# Substitutions in an antibody Fv designed against a DUF7734 protein

The target is a DUF7734 domain-containing protein from Synechococcus elongatus.

Target sequence: MTLPIHQLEQYSLRHRDWVLRVLAEDQGKAVELLVFRGFSSSLTQPTDFDPDVPVLPASATIQSVQRFRSPYNAEQPLAPPQTWADFAAALEAE

Starting Fv, numbered sequentially along each chain: VH: EVQLVESGGGLVQPGGSLRLSCAASGFTLSSYDTHWVRKAPGKGLEWVARIESDNGDTRYADSVKGRFTISADTSKNTAYLQMNSLRAEDTAVYYCSREFAVNSKLKEYWGQGTLVTVSS VL: DIQMTQSPSSLSASVGDRVTITCRASQDIIIFLAWYQEKPGKAPKLLIYSAHTLPSGVPSRFSGSRSGTDFTLTISSLQPEDFATYYCQQTDDDPYTFGQGTKVEIK

Folding the sequences together gives this model.
Amino acid sequence: MTLPIHQLEQYSLRHRDWVLRVLAEDQGKAVELLVFRGFSSSLTQPTDFDPDVPVLPASATIQSVQRFRSPYNAEQPLAPPQTWADFAAALEAE
Amino acid sequence: EVQLVESGGGLVQPGGSLRLSCAASGFTLSSYDTHWVRKAPGKGLEWVARIESDNGDTRYADSVKGRFTISADTSKNTAYLQMNSLRAEDTAVYYCSREFAVNSKLKEYWGQGTLVTVSS
Amino acid sequence: DIQMTQSPSSLSASVGDRVTITCRASQDIIIFLAWYQEKPGKAPKLLIYSAHTLPSGVPSRFSGSRSGTDFTLTISSLQPEDFATYYCQQTDDDPYTFGQGTKVEIK
């Protein structure tokens, strides 16, 4: 089973002009990611992450995903934030 | 193991043409971008072009637009840079590079570079 | 086009020194900035991407930071192999422009 973050990366490759803003929680800590062109980058975690481990581990919970057009502008989303469950269902409908 | 090997550089007169190749091994080009970057003598790095190997979309620096064409042949796992109407300012070492995701993180692979000299 | 203004153009430093190089983007690029190391006769090497993320195999003495449109590469304790030219590159929008480079020289 593919991790949710990897599914979002594949989606971003199919929609290369979109940036996905992901809000997640990992062991009580808030994590904010941007997923763009197949790669995930943390907005909330500095460079002290081990470069060989996933940006978002399987233990983390995705709280919301929101789509933006590139170049990223936080004030101009393409749609409201969705839960992972709602976003995943929308991926299957495409 | 991923490797990228550039070839096709050489000496050419202004107005001439060359075709550079970037042969990839150890991975397919079909999902990620391939880039060409050049370094001219006495100058810094300049991004030249990219291709999205899966859908064929291409982008170019203004300095080469209309003269250079990036393409890919997935059956040969090779990207190309067709350079036409060459000018002295195109003299540079040309590198290809390829992006790849590892654990959600960017990994880049680069070739060794191939020298293009445009001189009368 | 997004312009990247890199400074200084060169600096001299000794082994063990802390080195700081800066880039400023002409518009907001969020975290979509990379740092490269270039040595004569070698392909560029990616040191940092997304402003502050180290790829596998890059020594932890390298770090990146962002404040708005200002980006900093820091080498916490300069080593002999770090004498090179460093470039920033924005990867937010085409064309993916580089800074002009910073040459780090011994002494």

All structures and binding effects described here come from computation rather than experiment.

Round 1. Heavy-chain N103G and K105I with light-chain P55V are computed to be unfavorable. In the starting design, Asn103 hydrogen-bonds to the backbone of target Asp52, and Lys105 to that of target Asp50 and Val53. Neither new side chain can make such bonds, but the variant has no reliable pose from which to assign a cause.

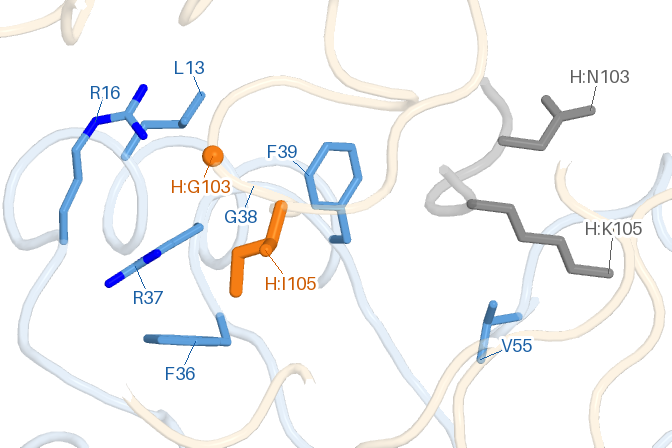
Heavy-chain N103G and K105I, laid onto the earlier pose near target Phe39 and Val55, with old side chains gray, new ones orange and target residues blue. Only one of the repeated predictions is pictured each time, with dashes for its possible hydrogen bonds; the description keeps to bonds found in a majority of the models.

Round 2. For heavy-chain S104R with light-chain F32W and S50Y, the predicted effect is strongly negative. Ser104 hydrogen-bonds to target Glu9 and pairs with the backbone of target Ser40. Phe32 rests against target Leu34 and Phe36, and Ser50 bonds to target Ser41. Every replacement is larger, so crowding is plausible, although the variant cannot be placed with confidence.

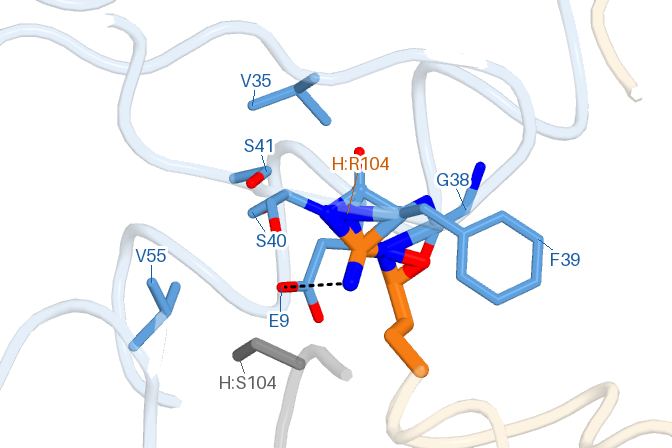
Heavy-chain S104R beside target Glu9, Ser40 and Val55.

Round 3. Light-chain T53N alone brings a large predicted loss. Thr53 only grazes target Thr47, and the variant's pose is uncertain. So slight a contact does not explain the result.

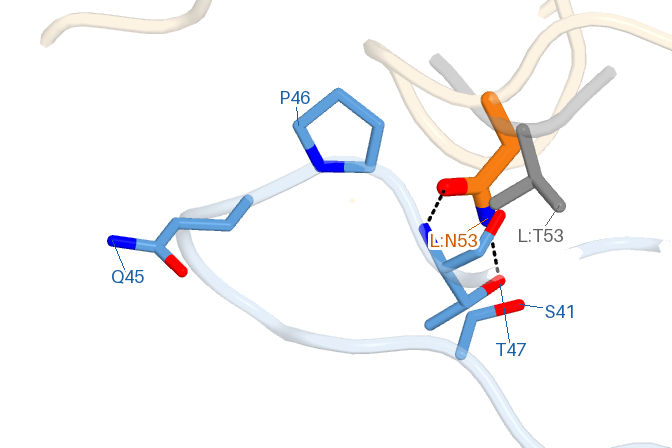
Light-chain T53N near target Ser41 and Thr47.

Round 4. Heavy-chain F100Y and K105E with light-chain D92Q leave predicted binding about the same. Position 100 makes no lasting contact with either residue, and Gln92 lies against target Pro71 as aspartate did. Glu105 gives up the lysine's backbone bonds and merely brushes target Phe39, suggesting that those bonds are dispensable or that their loss is offset.

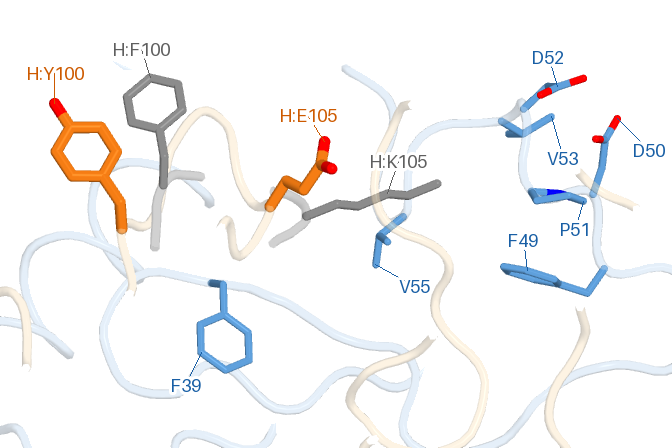
Heavy-chain K105E and F100Y, with target Phe39, Asp50 and Val53.

Round 5. With heavy-chain N103G alone, the Fv is predicted to bind much more weakly. Glycine removes the side chain that bonds to the backbone of target Asp52 and packs against target Val53 and Pro54, and no dependable pose remains. In this background, the CDR-H3 loop may need either that anchor or a less flexible residue.

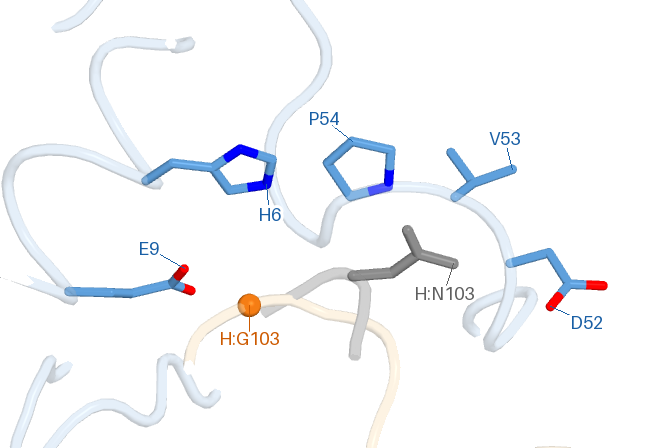
Heavy-chain N103G beside target Asp52, Val53 and Pro54.

Round 6. Light-chain Y49P, H52K and D94E are computed to be highly unfavorable. His52 hydrogen-bonds to the backbone of target Ser42, while Tyr49 and Asp94 only skim target Ser41 and Arg37, respectively. Proline could distort the framework leading into CDR-L2, but the variant's placement is too uncertain to tell.

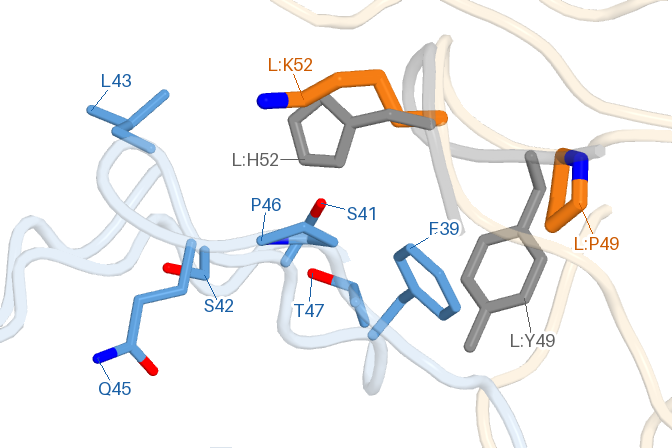
Light-chain H52K and Y49P near target Phe39, Ser41 and Ser42.

Round 7. A large predicted loss follows heavy-chain E52D and N103H with light-chain I30T. A shorter acid may struggle to reach target Arg16, with which Glu52 forms a salt bridge. Histidine alters the group that bonds to the backbone of target Asp52, and threonine offers target Tyr72 less nonpolar surface than Ile30 does. Without a credible pose, these explanations remain conjecture.

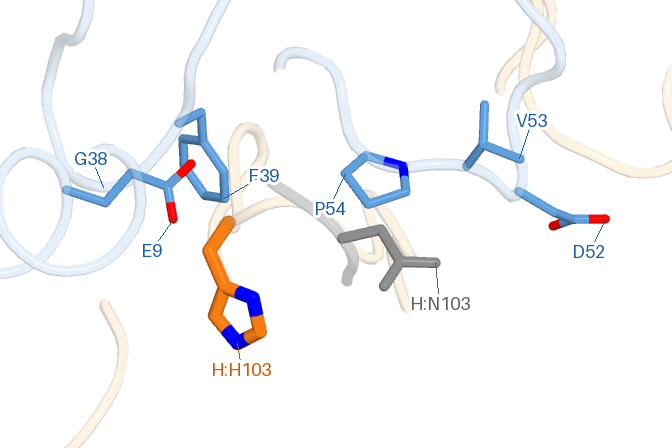
Heavy-chain N103H, laid onto the earlier pose near target Asp52, Val53 and Pro54.

Round 8. The predicted effect of heavy-chain L106N with light-chain L54R and S56T is sharply negative. Leu106 packs against target Phe39 and Leu54 against target Thr47, while Ser56 hardly reaches target Pro51. Making both leucines polar may sacrifice hydrophobic packing, though the variant's pose is unresolved.

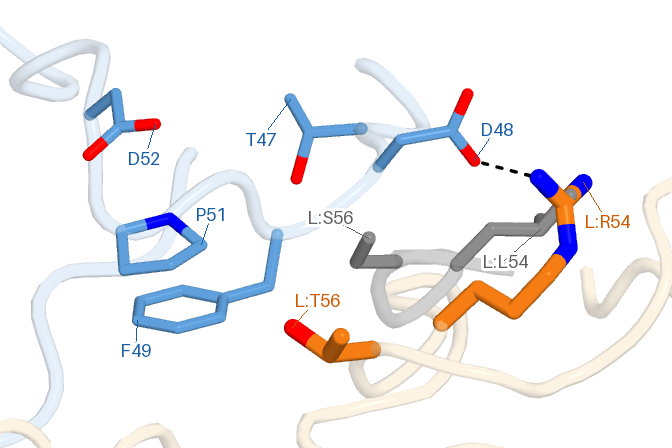
Light-chain L54R and S56T near target Thr47, Phe49 and Pro51.

Round 9. Heavy-chain E99L and N103G with light-chain D92F give a predicted gain, and this variant becomes the working design. Where Asp92 met only target Pro71, Phe92 covers Tyr72 as well, a natural setting for an aromatic ring. Leu99 and Gly103 make no persistent contact. Elsewhere, heavy-chain Asp33 and Glu52 gain salt bridges to target Arg37, which loses its bond to light-chain Tyr96, and heavy-chain Ala101 settles against target Gly38. The accompanying substitutions apparently accommodate or outweigh the glycine that was costly alone in round 5, but none can be credited individually.

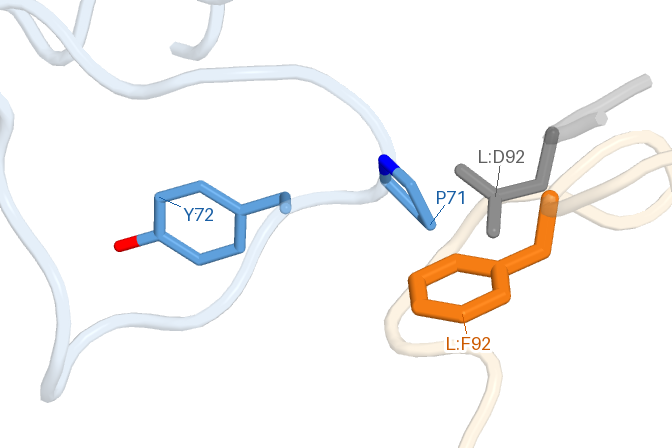
Light-chain D92F beside target Pro71 and Tyr72.

Round 10. Heavy-chain S53T is computed to be favorable and is carried forward. Neither serine nor threonine steadily touches the target, so contacts do not account for the result. The branched side chain might help shape CDR-H2.

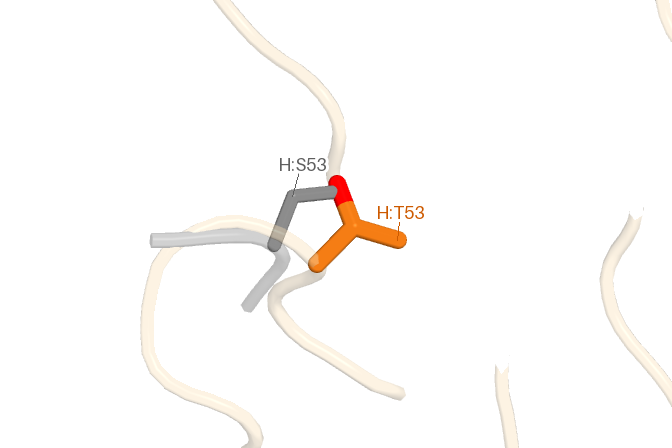
Heavy-chain S53T, with no target residue close enough to be drawn.

Round 11. With heavy-chain L29Y and K105Q and light-chain T53N, the Fv is predicted to bind more tightly, and all three enter the working design. Lys105 by now bonds to the backbone of target Asp48; glutamine keeps that bond, adds one to the backbone of target Phe49 and lies against target Pro51. Asn53 turns a marginal contact into hydrogen bonds with target Ser41 and Thr47. Amides suit such sites because they both donate and accept hydrogen bonds. Tyr29 has no steady contact, but heavy-chain Ser31 now meets target Leu13, and light-chain Tyr96 regains target Arg37. Given round 3, the effect of T53N seems to depend on its surroundings.

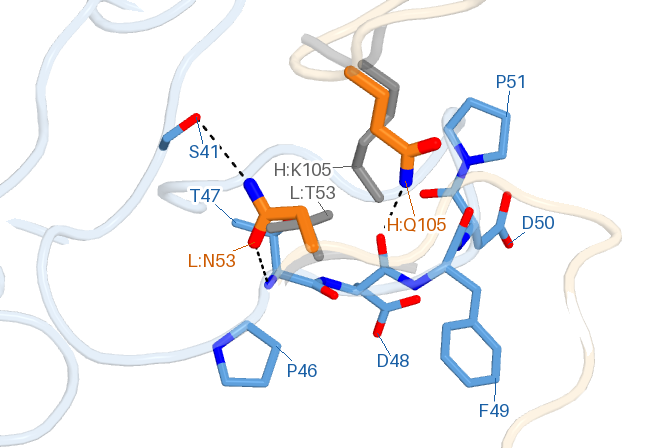
Heavy-chain K105Q and light-chain T53N with target Ser41, Thr47, Asp48, Phe49 and Pro51.

Round 12. Heavy-chain S104N and L106I with light-chain I31V produce a large predicted loss. The pose shifts, and Asn104 contacts target Thr2 and His6 in place of Glu9, Ser40 and Val55. Ile106 leaves target Phe39 for Leu13 and Gly38. Val31 keeps target Leu43 but loses Leu34 and Ser41, and the salt bridges to target Arg37 disappear. Even conservative changes in shape appear able to unseat this interface.

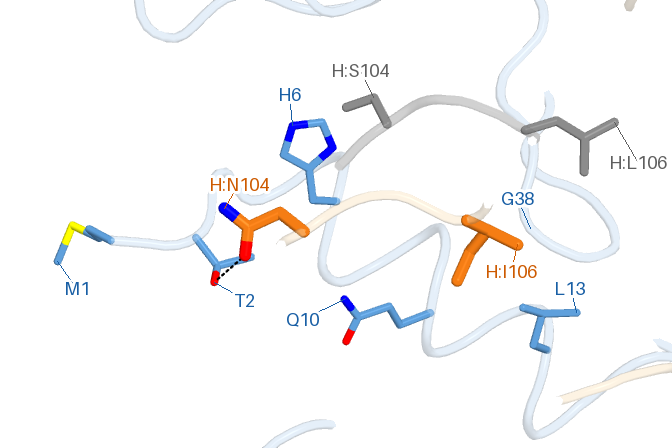
Heavy-chain S104N and L106I near target Thr2, His6, Leu13 and Gly38, with the old binder laid onto the new pose.

Round 13. For heavy-chain D54S, V102K and Q105I, the predicted effect is strongly negative. Ser54 cannot keep the aspartate's salt bridge to target Arg16, and heavy-chain Asp33 also loses its bridges to target Arg16 and Arg37. Ile105 packs along target Phe49 to Pro51 without the glutamine's hydrogen bonds, while position 102 remains marginal. New backbone bonds from heavy-chain Gly103 to target Gly38 and Ser40 apparently fail to compensate.

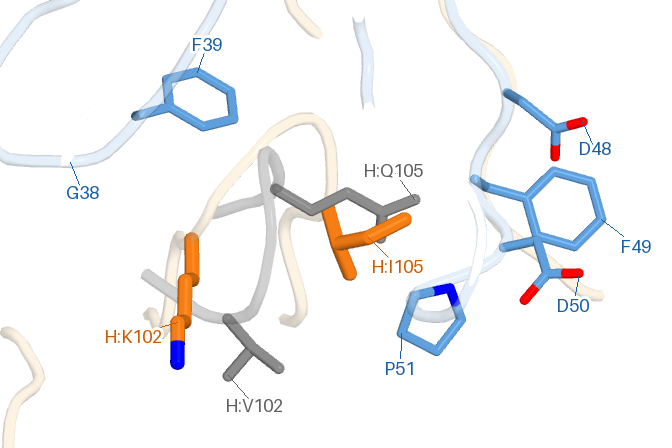
Heavy-chain Q105I and V102K near target Gly38, Phe39, Phe49 and Pro51.

Round 14. The variant with heavy-chain D33N and R50E and light-chain Y49P is predicted to bind far more weakly. Glu50 replaces a repulsion from target Arg37 with salt bridges to both Arg16 and Arg37, but neutral Asn33 forfeits its bridges to the same pair. The pose shifts, heavy-chain Asp54 loses target Arg16, and heavy-chain Arg59 comes near target Arg37. Pro49 still touches target Phe39, though it may strain the framework. The placement of the acids may matter more than net charge.

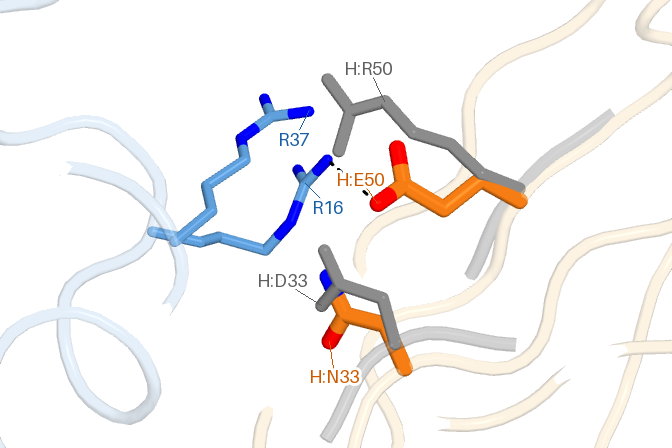
Heavy-chain D33N and R50E beside target Arg16 and Arg37, with the old binder laid onto the new pose.

Round 15. Heavy-chain Y32F, V102W and Q105L are computed to be very unfavorable. Trp102 spreads over target Glu9, Gln10, Leu13 and Gly38, where valine scarcely touched the target at all. However, heavy-chain Ser104 loses its bond to target Glu9 and Ala101 loses target Gly38, suggesting that the ring displaces its neighbors. Leu105 retains target Pro51 but no hydrogen bonds, and Phe32 drops a faint contact with target Arg16.

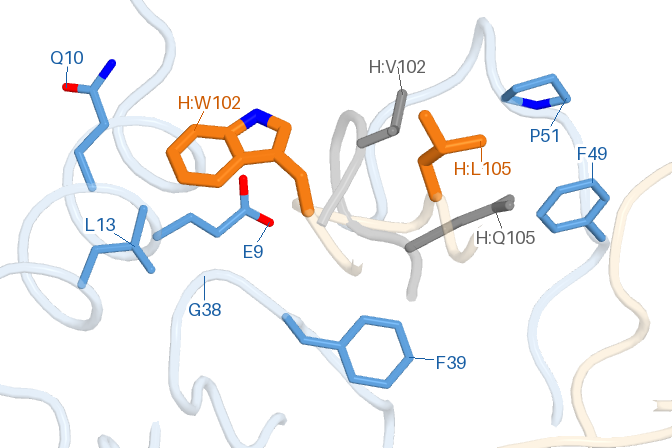
Heavy-chain Q105L and V102W with target Glu9, Leu13, Gly38 and Pro51.

Round 16. Light-chain H52F is computed to be roughly neutral and is not retained. Histidine bonds to the backbone of target Ser42 and Gln45, whereas phenylalanine packs along target Leu43 to Pro46. Light-chain Asn53 also loses its bond to target Ser41. Broader packing seems to balance the lost polar contacts.

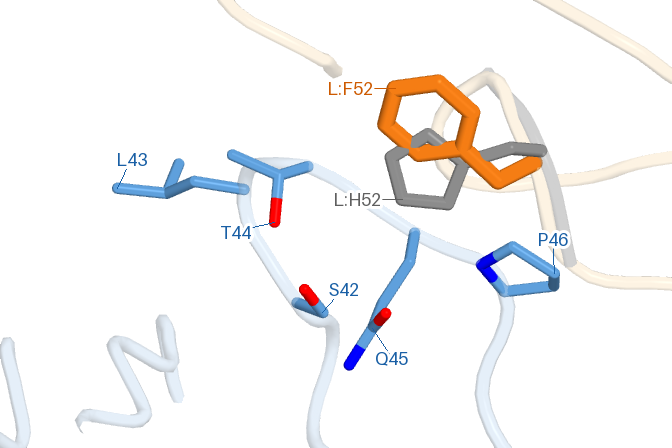
Light-chain H52F against the target segment from Ser42 to Pro46.

Round 17. Light-chain I30T, H52R and F92M bring a predicted loss. Arg52 exchanges the histidine's hydrogen bonds for a bond to the backbone of target Leu43. Thr30 still touches target Tyr72, but Met92 reaches only target Pro71. Thinner hydrophobic cover over Tyr72 is a plausible contributor.

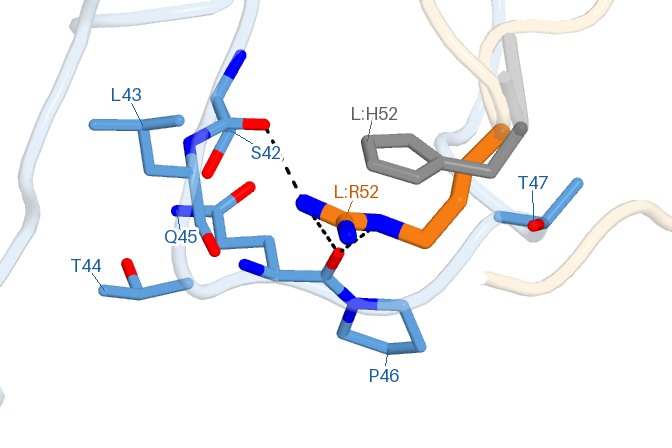
Light-chain H52R near target Ser42, Leu43, Gln45 and Pro46.

The best design overall is the working design from round 11. It carries heavy-chain L29Y, S53T, E99L, N103G and K105Q with light-chain T53N and D92F. Its interface is modelled with confidence, and it is predicted to bind far more tightly than the starting Fv.

Final sequence: VH: EVQLVESGGGLVQPGGSLRLSCAASGFTYSSYDTHWVRKAPGKGLEWVARIETDNGDTRYADSVKGRFTISADTSKNTAYLQMNSLRAEDTAVYYCSRLFAVGSQLKEYWGQGTLVTVSS VL: DIQMTQSPSSLSASVGDRVTITCRASQDIIIFLAWYQEKPGKAPKLLIYSAHNLPSGVPSRFSGSRSGTDFTLTISSLQPEDFATYYCQQTFDDPYTFGQGTKVEIK

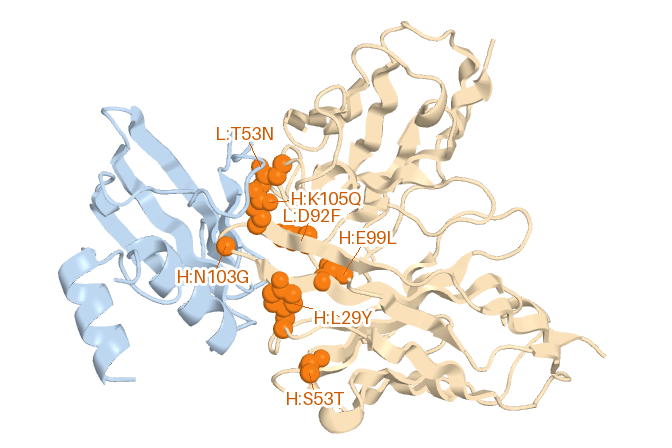
The final complex, with the target pale blue, the binder pale orange and side chains that differ from the start as orange spheres.

Against this target, the predictions favor acids at heavy-chain 33, 52 and 54, facing target Arg16 and Arg37. They favor a small serine at heavy-chain 104, where it bonds to target Glu9 and the Ser40 backbone. Polar groups suit the target stretch from Ser41 to Phe49, supplied by heavy-chain Gln105 and light-chain Ser50, His52 and Asn53, although phenylalanine does about as well at light-chain 52. The nonpolar patches call for closely fitted hydrophobic residues: heavy-chain Leu106 on target Phe39, light-chain Ile31 and Phe32 around target Leu34, and light-chain Ile30 and Phe92 over target Tyr72.

The predictions disfavor combinations that enlarge heavy-chain 102 or 104, neutralize the acids, make heavy-chain 105 purely hydrophobic or place proline at light-chain 49. Most of these preferences are inferred from grouped substitutions, and context matters: heavy-chain N103G and light-chain T53N each bring a large predicted loss alone in the starting design, yet both belong to the final one.